The target is a pyrin domain-containing protein from Aquarana catesbeiana, possibly just one domain of it: MATSSSSQGSASGVLGKVPQTPGDLIIYSLEDLKGSDFKRFRNKLSDFSYGDKRPIPQGRLENADWITTKDLLIVTYGEEGALDVTIHVLTLISLMGPANDLQERRAQHGELSSITTIS

The starting binder is a nanobody: QVQLQESGGGLVQAGGSLRLSCAASGSVSGIDVMGWYRQAPGKQRELVAHSLTPRAIAYADSVKGRFTISRDNAKNTVYLQMNSLKPEDTAVYYCNAIIFLRGRGAEEYWGQGTQVTVSS

Structure prediction before any mutation:
């Protein structure tokens, strides 16, 4: 029996869920990219300078999947900085649609958090 | 219809300073990203500086510490203070603006450019 369905994010783990964290928002954006666009994203990211932070070393990004890339962004820039950097790099590689989508999701996520402070 | 107008370019000696300005006009409801690119003869256009949000500013490594971007959102104007100029900074400098449209992606606008020439 295939009853030991993994908690490894099988098909049922993603469908219909609303991203809950800045990391989830980033993964949601990166997993939609074509493989070639994701490679361009990682290449630009390893060459990118943001504020007073050094770029993530190319060796850490070369074979990184979406999750590893998200983790590196958050470790390097913090949750809000990681969102800023992700949006910025998407615009730099001319993926304006994905950049705007992430910005809209970020704004909607902030509105939901504001509602929870009422009670 | 957003129009971008650069000013402040010119000829300057190495080690000198210039301040570029770019004013946005037209049907503007707010600009999400403003910044500067430059293009030297025979080279690709490259990022100089972008202001993403009030909290986020990014620079190219080649200008970090010498150039400062700032914005006056009330006037929809972005500035580039360029200090310690080098002959390698010689280029046409272009203003760039990005407006994220709710549910429609983004619109990108470019100025006509202003020449900066740094003599040694």
């Amino acid at each position: 029996m295939a009853t030991s369905s993994s908690s490894q994010g099988s098909a049922s783990g993603v469908l219909g869920k609303v991203p809950q964290t800045p990391g989830d928002l980033i993964i949601y954006s990166l997993e939609d990219l074509k493989g070639s666009d994701f490679k361009r994203f990682r290449n630009k990211l390893s060459d990118f300078s943001y504020g007073d932070k050094r770029p993530i070393p190319q060796g850490r990004l070369e074979n990184a999947d979406w999750i590893t890339t998200k983790d590196l962004l958050i470790v390097t820039y913090g949750e809000e900085g990681a969102l800023d950097v992700t949006i910025h790099v998407l615009t730099l590689i001319s993926l304006m649609g994905p950049a705007n989508d992430l910005q809209e999701r970020r704004a909607q996520h902030g509105e939901l958090s504001s509602i929870t402070t009422i009670s | 219809q957003v129009q971008l107008q650069e000013s402040g370019g010119g000829l300057v000696q190495a080690g000198g300073s210039l301040r570029l300005s770019c004013a946005a006009s037209g049907s503007v409801s707010g600009i999400d990203v403003m910044g500067w690119y430059r293009q030297a003869p025979g080279k690709q256009r490259e990022l100089v500086a972008h202001s993403l949000t009030p909290r986020a500013i990014a620079y190219a490594d080649s200008v970090k510490g010498r150039f400062t971007i700032s914005r006056d959102n009330a006037k929809n104007t972005v500035y580039l203070q360029m200090n310690s100029l080098k002959p390698e900074d010689t280029a046409v400098y272009y203003c760039n603006a990005i407006i994220f449209l709710r549910g429609r992606g983004a619109e990108e606008y470019w100025g006509q450019g202003t020449q900066v020439t740094v003599s040694s």

The site is mostly helical, running along target D84, I87, H88, T91, L92, M96, A99, N100, Q103 and E104, with a short strand at F48–Y50. The binder's CDR2 lies against target H88 and the strand, while CDR3 covers target M96 to E104. Residues are numbered sequentially along each chain, not by an antibody scheme. All structures and outcomes here come from computation, not experiment. Each step mutates the parent, the best binder so far.

What does I57P+R102L+E108D do? Binder I57, R102 and E108 only graze target G51, E104 and M96, respectively.

Result: The variant is predicted to bind much more weakly, has no reliable pose and is dropped. Such light contacts explain little, though proline may distort the CDR2 backbone.

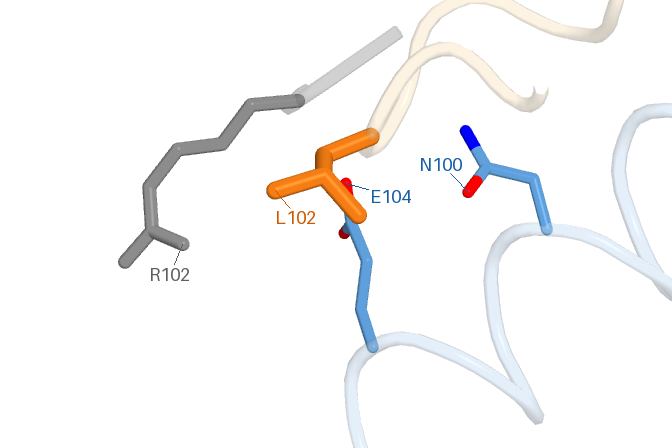
R102L on the parent's pose near target N100 and E104, with the old side chain gray, the new orange and target residues blue. Only one of the repeated predictions is pictured each time, with dashes for its possible hydrogen bonds; the discussion ignores those that don't recur across predictions.

How does R55E+F100K+G103L fare? Binder R55 sits near the like-charged target R106, F100 rests on target I87, A99, N100 and Q103, and G103's backbone hydrogen-bonds to target E104.

Result: The modelled interaction gets far weaker, with no dependable pose, so the parent stays. Losing the phenyl ring or the flexible glycine may outweigh any relief of charge repulsion.

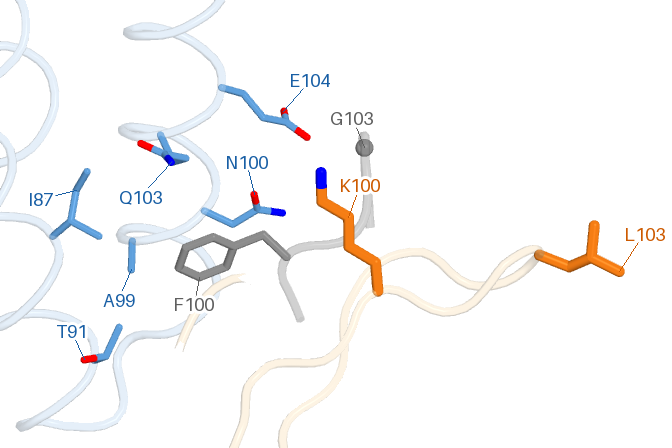
F100K+G103L on the parent's pose, with target I87, N100, Q103 and E104.

What about L52A+R102L+R104D? Binder L52 lies against target H88, while the arginines brush target E104 and N100.

Result: This set is predicted to diminish binding sharply and is discarded. No pose is convincing. Alanine may cover target H88 poorly, and CDR3 turns more negative beside an acidic residue.

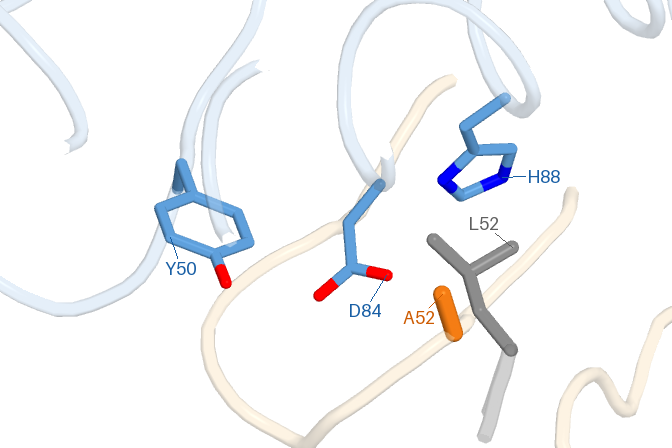
L52A with target Y50, D84 and H88.

What follows from A56P+A106V? Binder A56 nestles against target Y50 and D84, and A106 against target M96.

Result: The pair is predicted to bind worse and is rejected. The pose is uncertain, but proline's rigid ring or valine's branching could disturb a close fit.

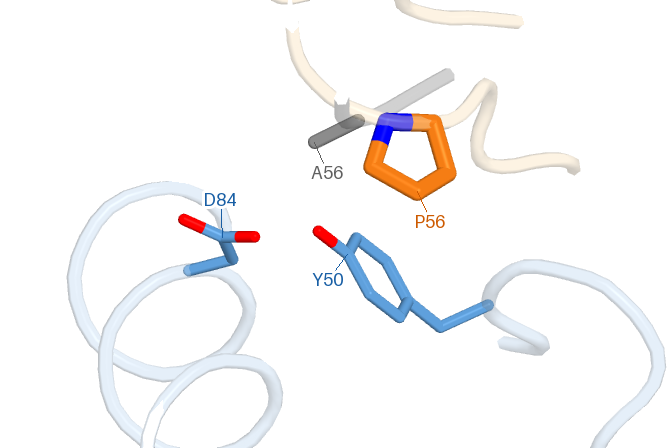
A56P beside target Y50 and D84.

How does A56G+L101Y+R104P compare? Binder A56 contacts target Y50 and D84, L101's backbone hydrogen-bonds to target N100, and R104 skims that same asparagine.

Result: Predicted binding is weaker, without a trustworthy pose, and the parent is kept. Glycine removes a contacting methyl group, and proline may constrain the CDR3 turn.

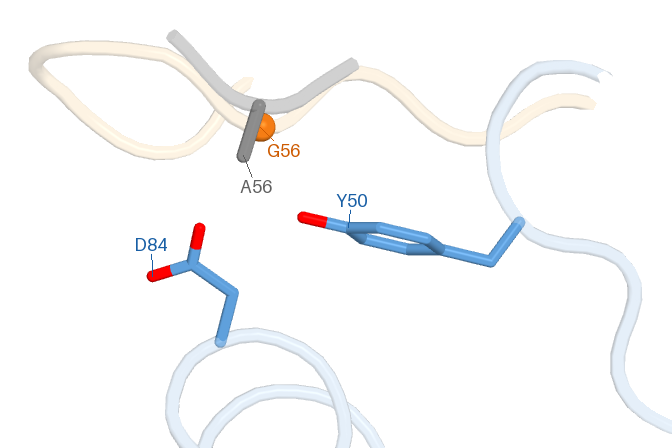
A56G on the parent's pose, beside target Y50 and D84.

What is the effect of Y59H+I98E? Binder Y59 lightly touches target S49, and I98 leans on target M96.

Result: The variant is predicted to bind far worse, finds no reliable pose and is dropped. A carboxylate is probably a poor partner for methionine's nonpolar side chain.

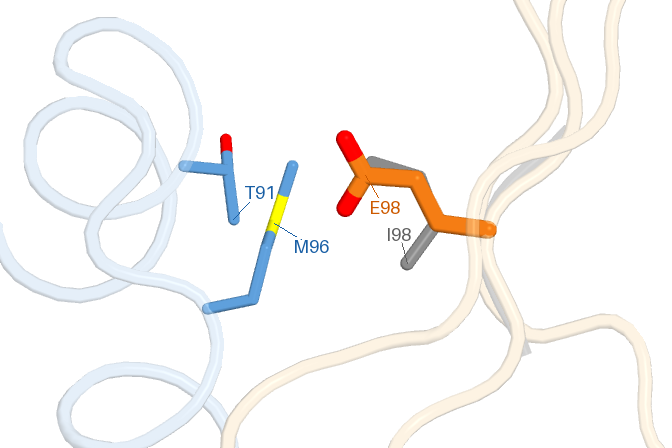
I98E on the parent's pose, with target T91 and M96.

What happens with A56S+R104G? Binder A56 sits against target Y50 and D84, and R104 makes only glancing contact with target N100.

Result: The pair is predicted to bind more tightly and becomes the parent. S56 hydrogen-bonds to target D84 and H88, and its backbone also bonds to H88. G104 brushes target N100 and E104. Binder H50 gains a hydrogen bond to target H88 and contact with T91, binder Y37 meets target L92, and binder K64 loses its bond to target S49. A small hydroxyl plausibly suits this polar spot, though the glycine may contribute too.

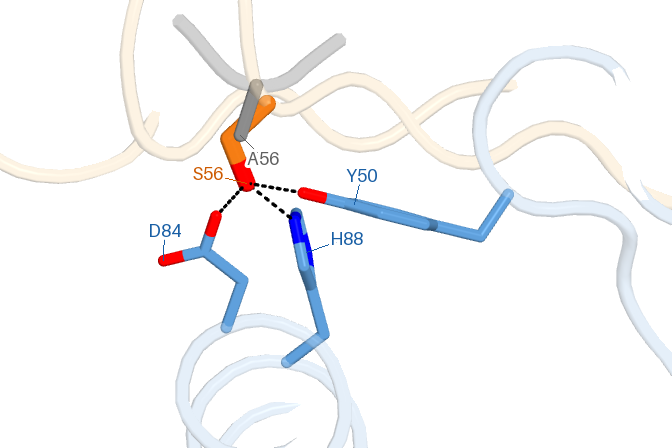
A56S with target Y50, D84 and H88.

Where does L52F+S56Y lead? Binder L52 now rests on target I87, and S56 hydrogen-bonds to target D84 and H88.

Result: The modelled interaction weakens greatly, no pose is dependable, and both mutations are discarded. Two aromatic rings may crowd the helix and displace serine's bonds.

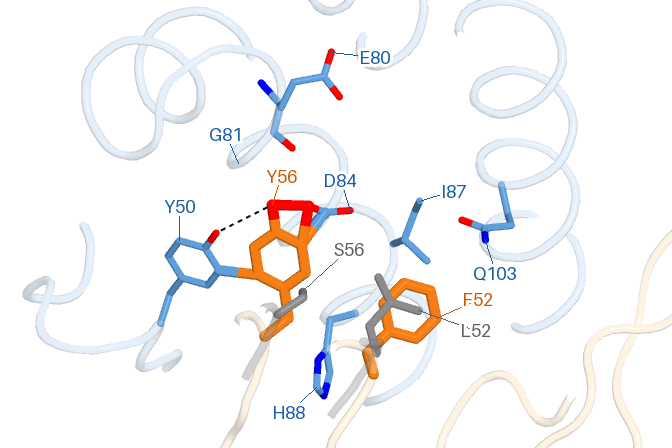
L52F+S56Y with target Y50, D84, I87 and H88.

What does I57V+F100R do? Binder I57 grazes target S49, Y50, G51 and H88, while F100 covers target A99, N100 and Q103.

Result: The pair is predicted to bind much worse and is dropped, again without a settled pose. Arginine, like lysine, probably replaces the nonpolar ring poorly.

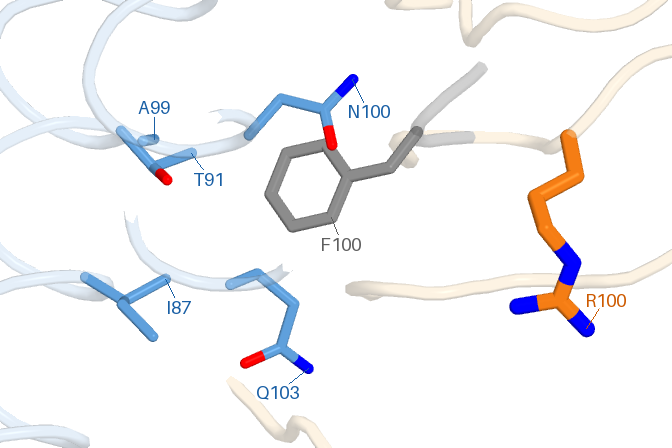
F100R on the parent's pose, with target I87, A99, N100 and Q103.

How does I57T+G105K fare? Binder I57 skims the target strand and H88, and G105's backbone hydrogen-bonds to target N100.

Result: Predicted binding weakens, so the parent stays. The binder adopts a different pose, with T57 just reaching target K44 and K105 brushing target H88 and Q103. The original CDR3 turn may lack room for a side chain at 105.

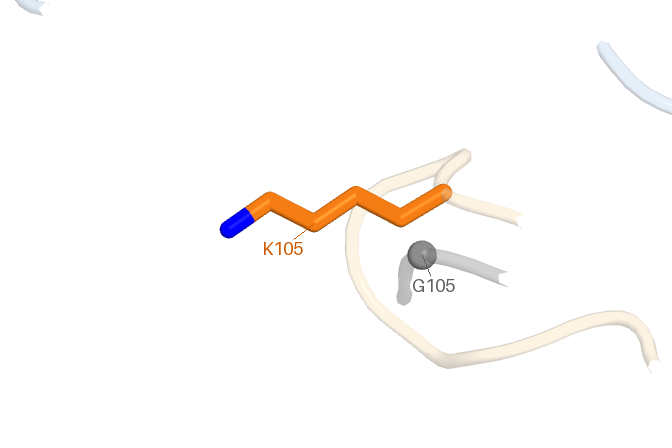
G105K with the old binder laid onto the new pose, and no target residue near enough to draw.

What about I98F+F100T? Binder I98 lies on target T91 and M96, and F100 on target A99, N100 and Q103.

Result: This pair is predicted to diminish binding greatly and is rejected. With no reliable pose, one can only infer that position 98 becomes crowded or position 100 underfilled.

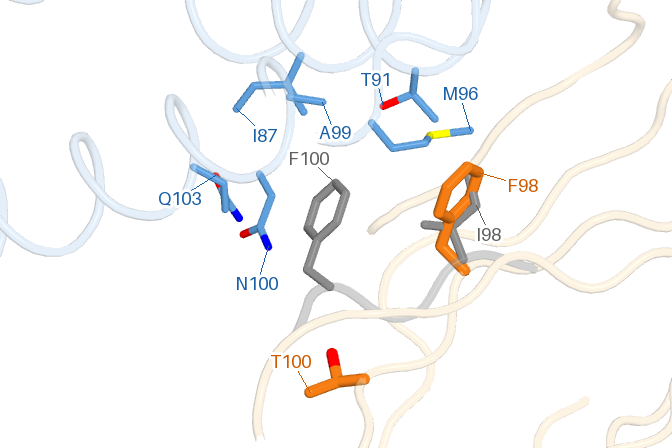
I98F+F100T on the parent's pose, with target T91, M96, A99 and N100.

What follows from L52M+T53Y+R102T? Binder L52 contacts target I87, T53 has no consistent partner, and R102 grazes target E104.

Result: The variant is predicted to bind far more weakly and is set aside. It has no credible pose, and the old contacts do not explain the loss.

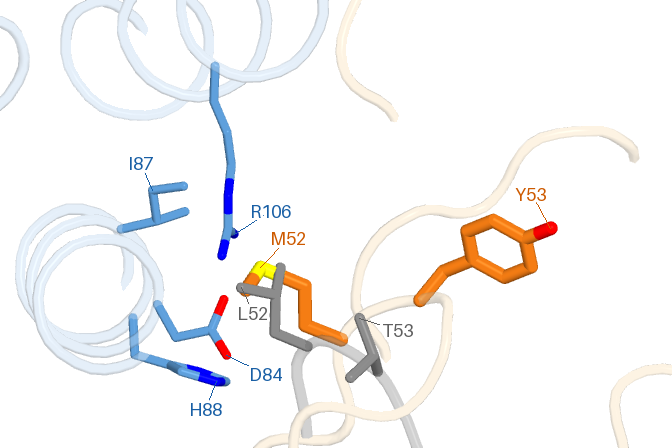
L52M+T53Y with target D84, I87, H88 and R106.

How does V33A+T53Y compare? Binder V33, in CDR1, only brushes target T91, and T53 makes no lasting contact.

Result: The pair is predicted to boost binding greatly and becomes the parent. A33 has no steady partner, and Y53 just reaches target Q103. Binder S56 now presses against target H88, while binder Y37 loses its packing on target L92, and binder H50 its packing on target H88 and T91. These contacts do not explain so large a gain. Perhaps the smaller alanine leaves CDR2 room to accommodate tyrosine.

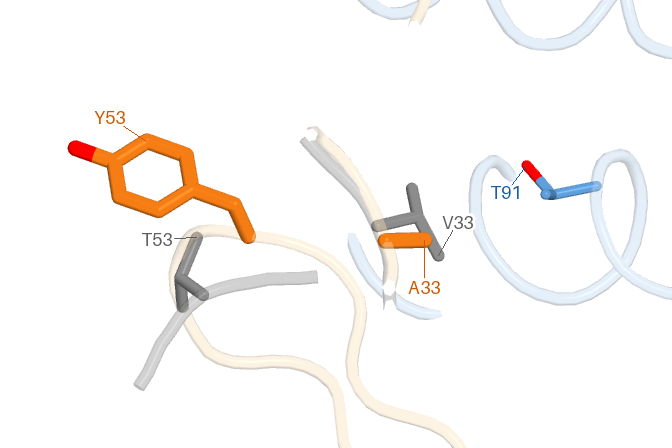
V33A+T53Y with target T91.

What is the effect of H50T+F100Y+G105Y? Binder H50 hydrogen-bonds to target H88 and touches L92. Binder F100 covers target I87, A99, N100 and Q103, and G105's backbone bonds to target N100.

Result: The modelled interaction gets much weaker, no pose is reliable, and the parent is kept. Threonine may be too short to replace histidine, and either tyrosine could crowd CDR3.

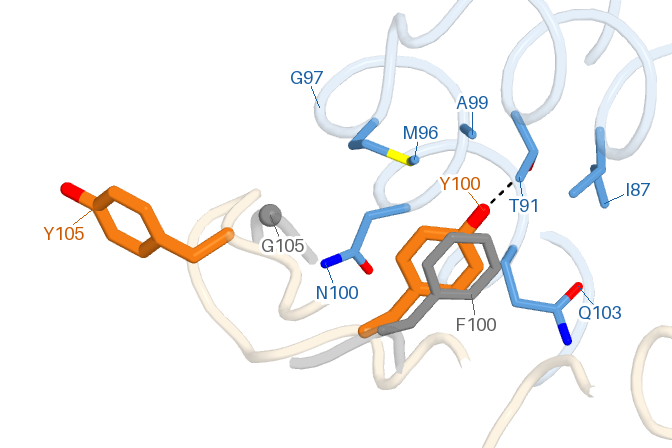
F100Y+G105Y with target I87, M96, A99, N100 and Q103.

What happens with G103D+E108A? Binder G103's backbone hydrogen-bonds to target E104, and E108 skims target M96.

Result: The pair is predicted to bind worse and is dropped. Neither new residue keeps a steady contact. Aspartate may be repelled by target E104, or may disfavor the backbone shape that glycine allows.

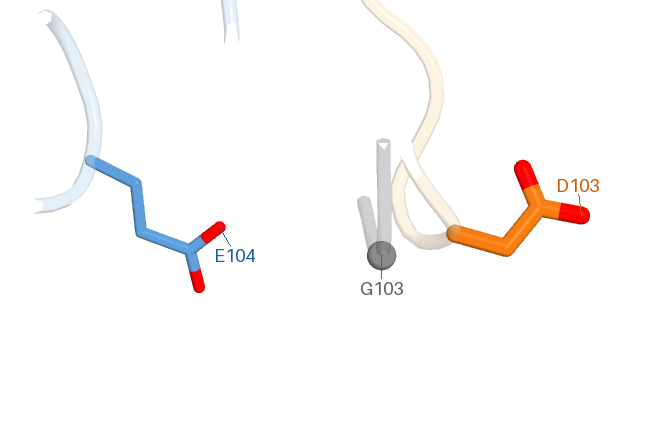
G103D beside target E104.

Where does L101I+R102E lead? Binder L101's backbone bonds to target N100, and R102 lightly touches target E104.

Result: The variant is predicted to bind more weakly and is discarded. I101 keeps the backbone bond, and E102 still grazes target E104. The contacts are unchanged, but two acids are now neighbors, so repulsion is a plausible cause.

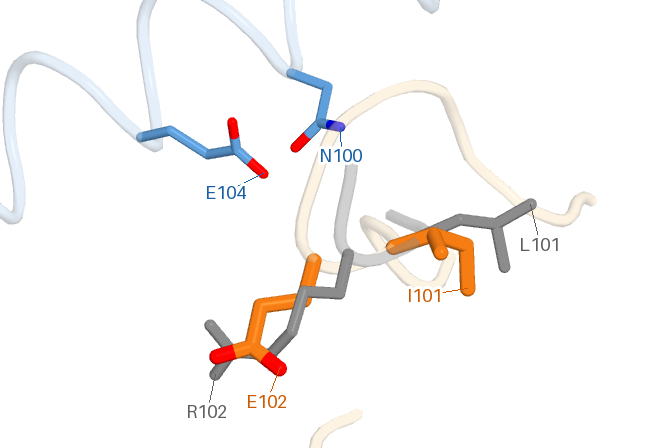
L101I+R102E with target N100 and E104.

What does L52M+P54E+R102T do? Binder L52 rests on target I87 and H88, while P54 and R102 brush target R106 and E104, respectively.

Result: The variant is predicted to bind better and becomes the parent. M52 lies on target H88 and T91, E54 has no steady partner, and T102 still grazes target E104. Binder Y53 now settles against target D84 and I87 and hydrogen-bonds to Q103. Binder L47, S56 and K64 lose their packing on target L92, D84 and S49, respectively.

Flexible methionine and the removal of proline may let the tyrosine seat itself. M52, Y53 and T102 fared badly together earlier, without A33 and E54, so their value appears to depend on the surrounding residues.

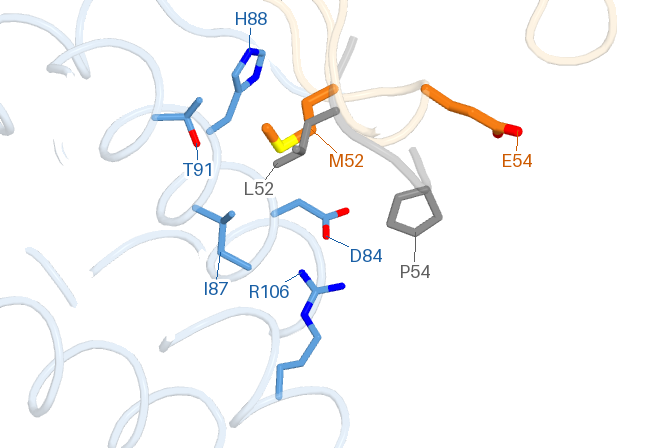
L52M+P54E with target D84, I87, H88, T91 and R106.

The best design overall carries V33A+L52M+T53Y+P54E+A56S+R102T+R104G. It has a confidently modelled interface and is predicted to bind far more tightly than the start: QVQLQESGGGLVQAGGSLRLSCAASGSVSGIDAMGWYRQAPGKQRELVAHSMYERSIAYADSVKGRFTISRDNAKNTVYLQMNSLKPEDTAVYYCNAIIFLTGGGAEEYWGQGTQVTVSS

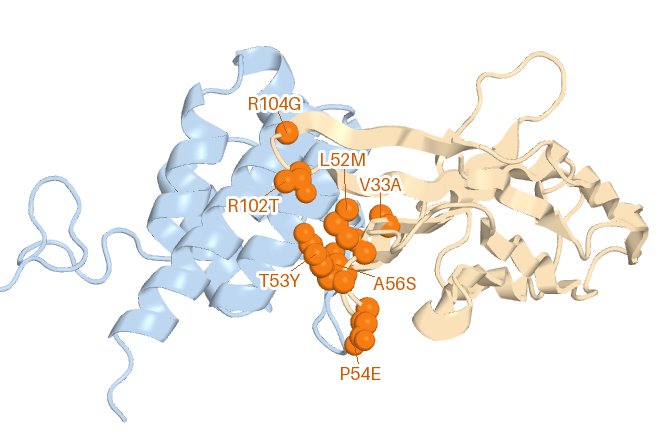
The final complex, with the target pale blue, the binder pale orange and the mutated side chains as orange spheres.

No mutation was tested alone, so the preferences at individual positions are inferences. Around target H88, the predictions favor hydrogen bonds from histidine at binder 50 and a small serine at 56. They also favor methionine at 52 over target H88 and T91, and tyrosine at 53 against target D84, I87 and Q103, in the company of A33 and E54. Binder R55, I57 and Y59 pair backbone to backbone with target G51, S49 and D47, an arrangement that proline at 57 would probably disrupt.

In CDR3, the predictions favor nonpolar side chains: isoleucine at 98 and alanine at 106 against target M96, and phenylalanine at 100 across target I87, A99, N100 and Q103. Target N100 and E104 take backbone hydrogen bonds from binder L101 and the glycines at 103–105. The predictions argue against charges at binder 98 or 100, acids near target E104, bulky replacements for G103 or G105, and aromatic rings at 52 and 56 together.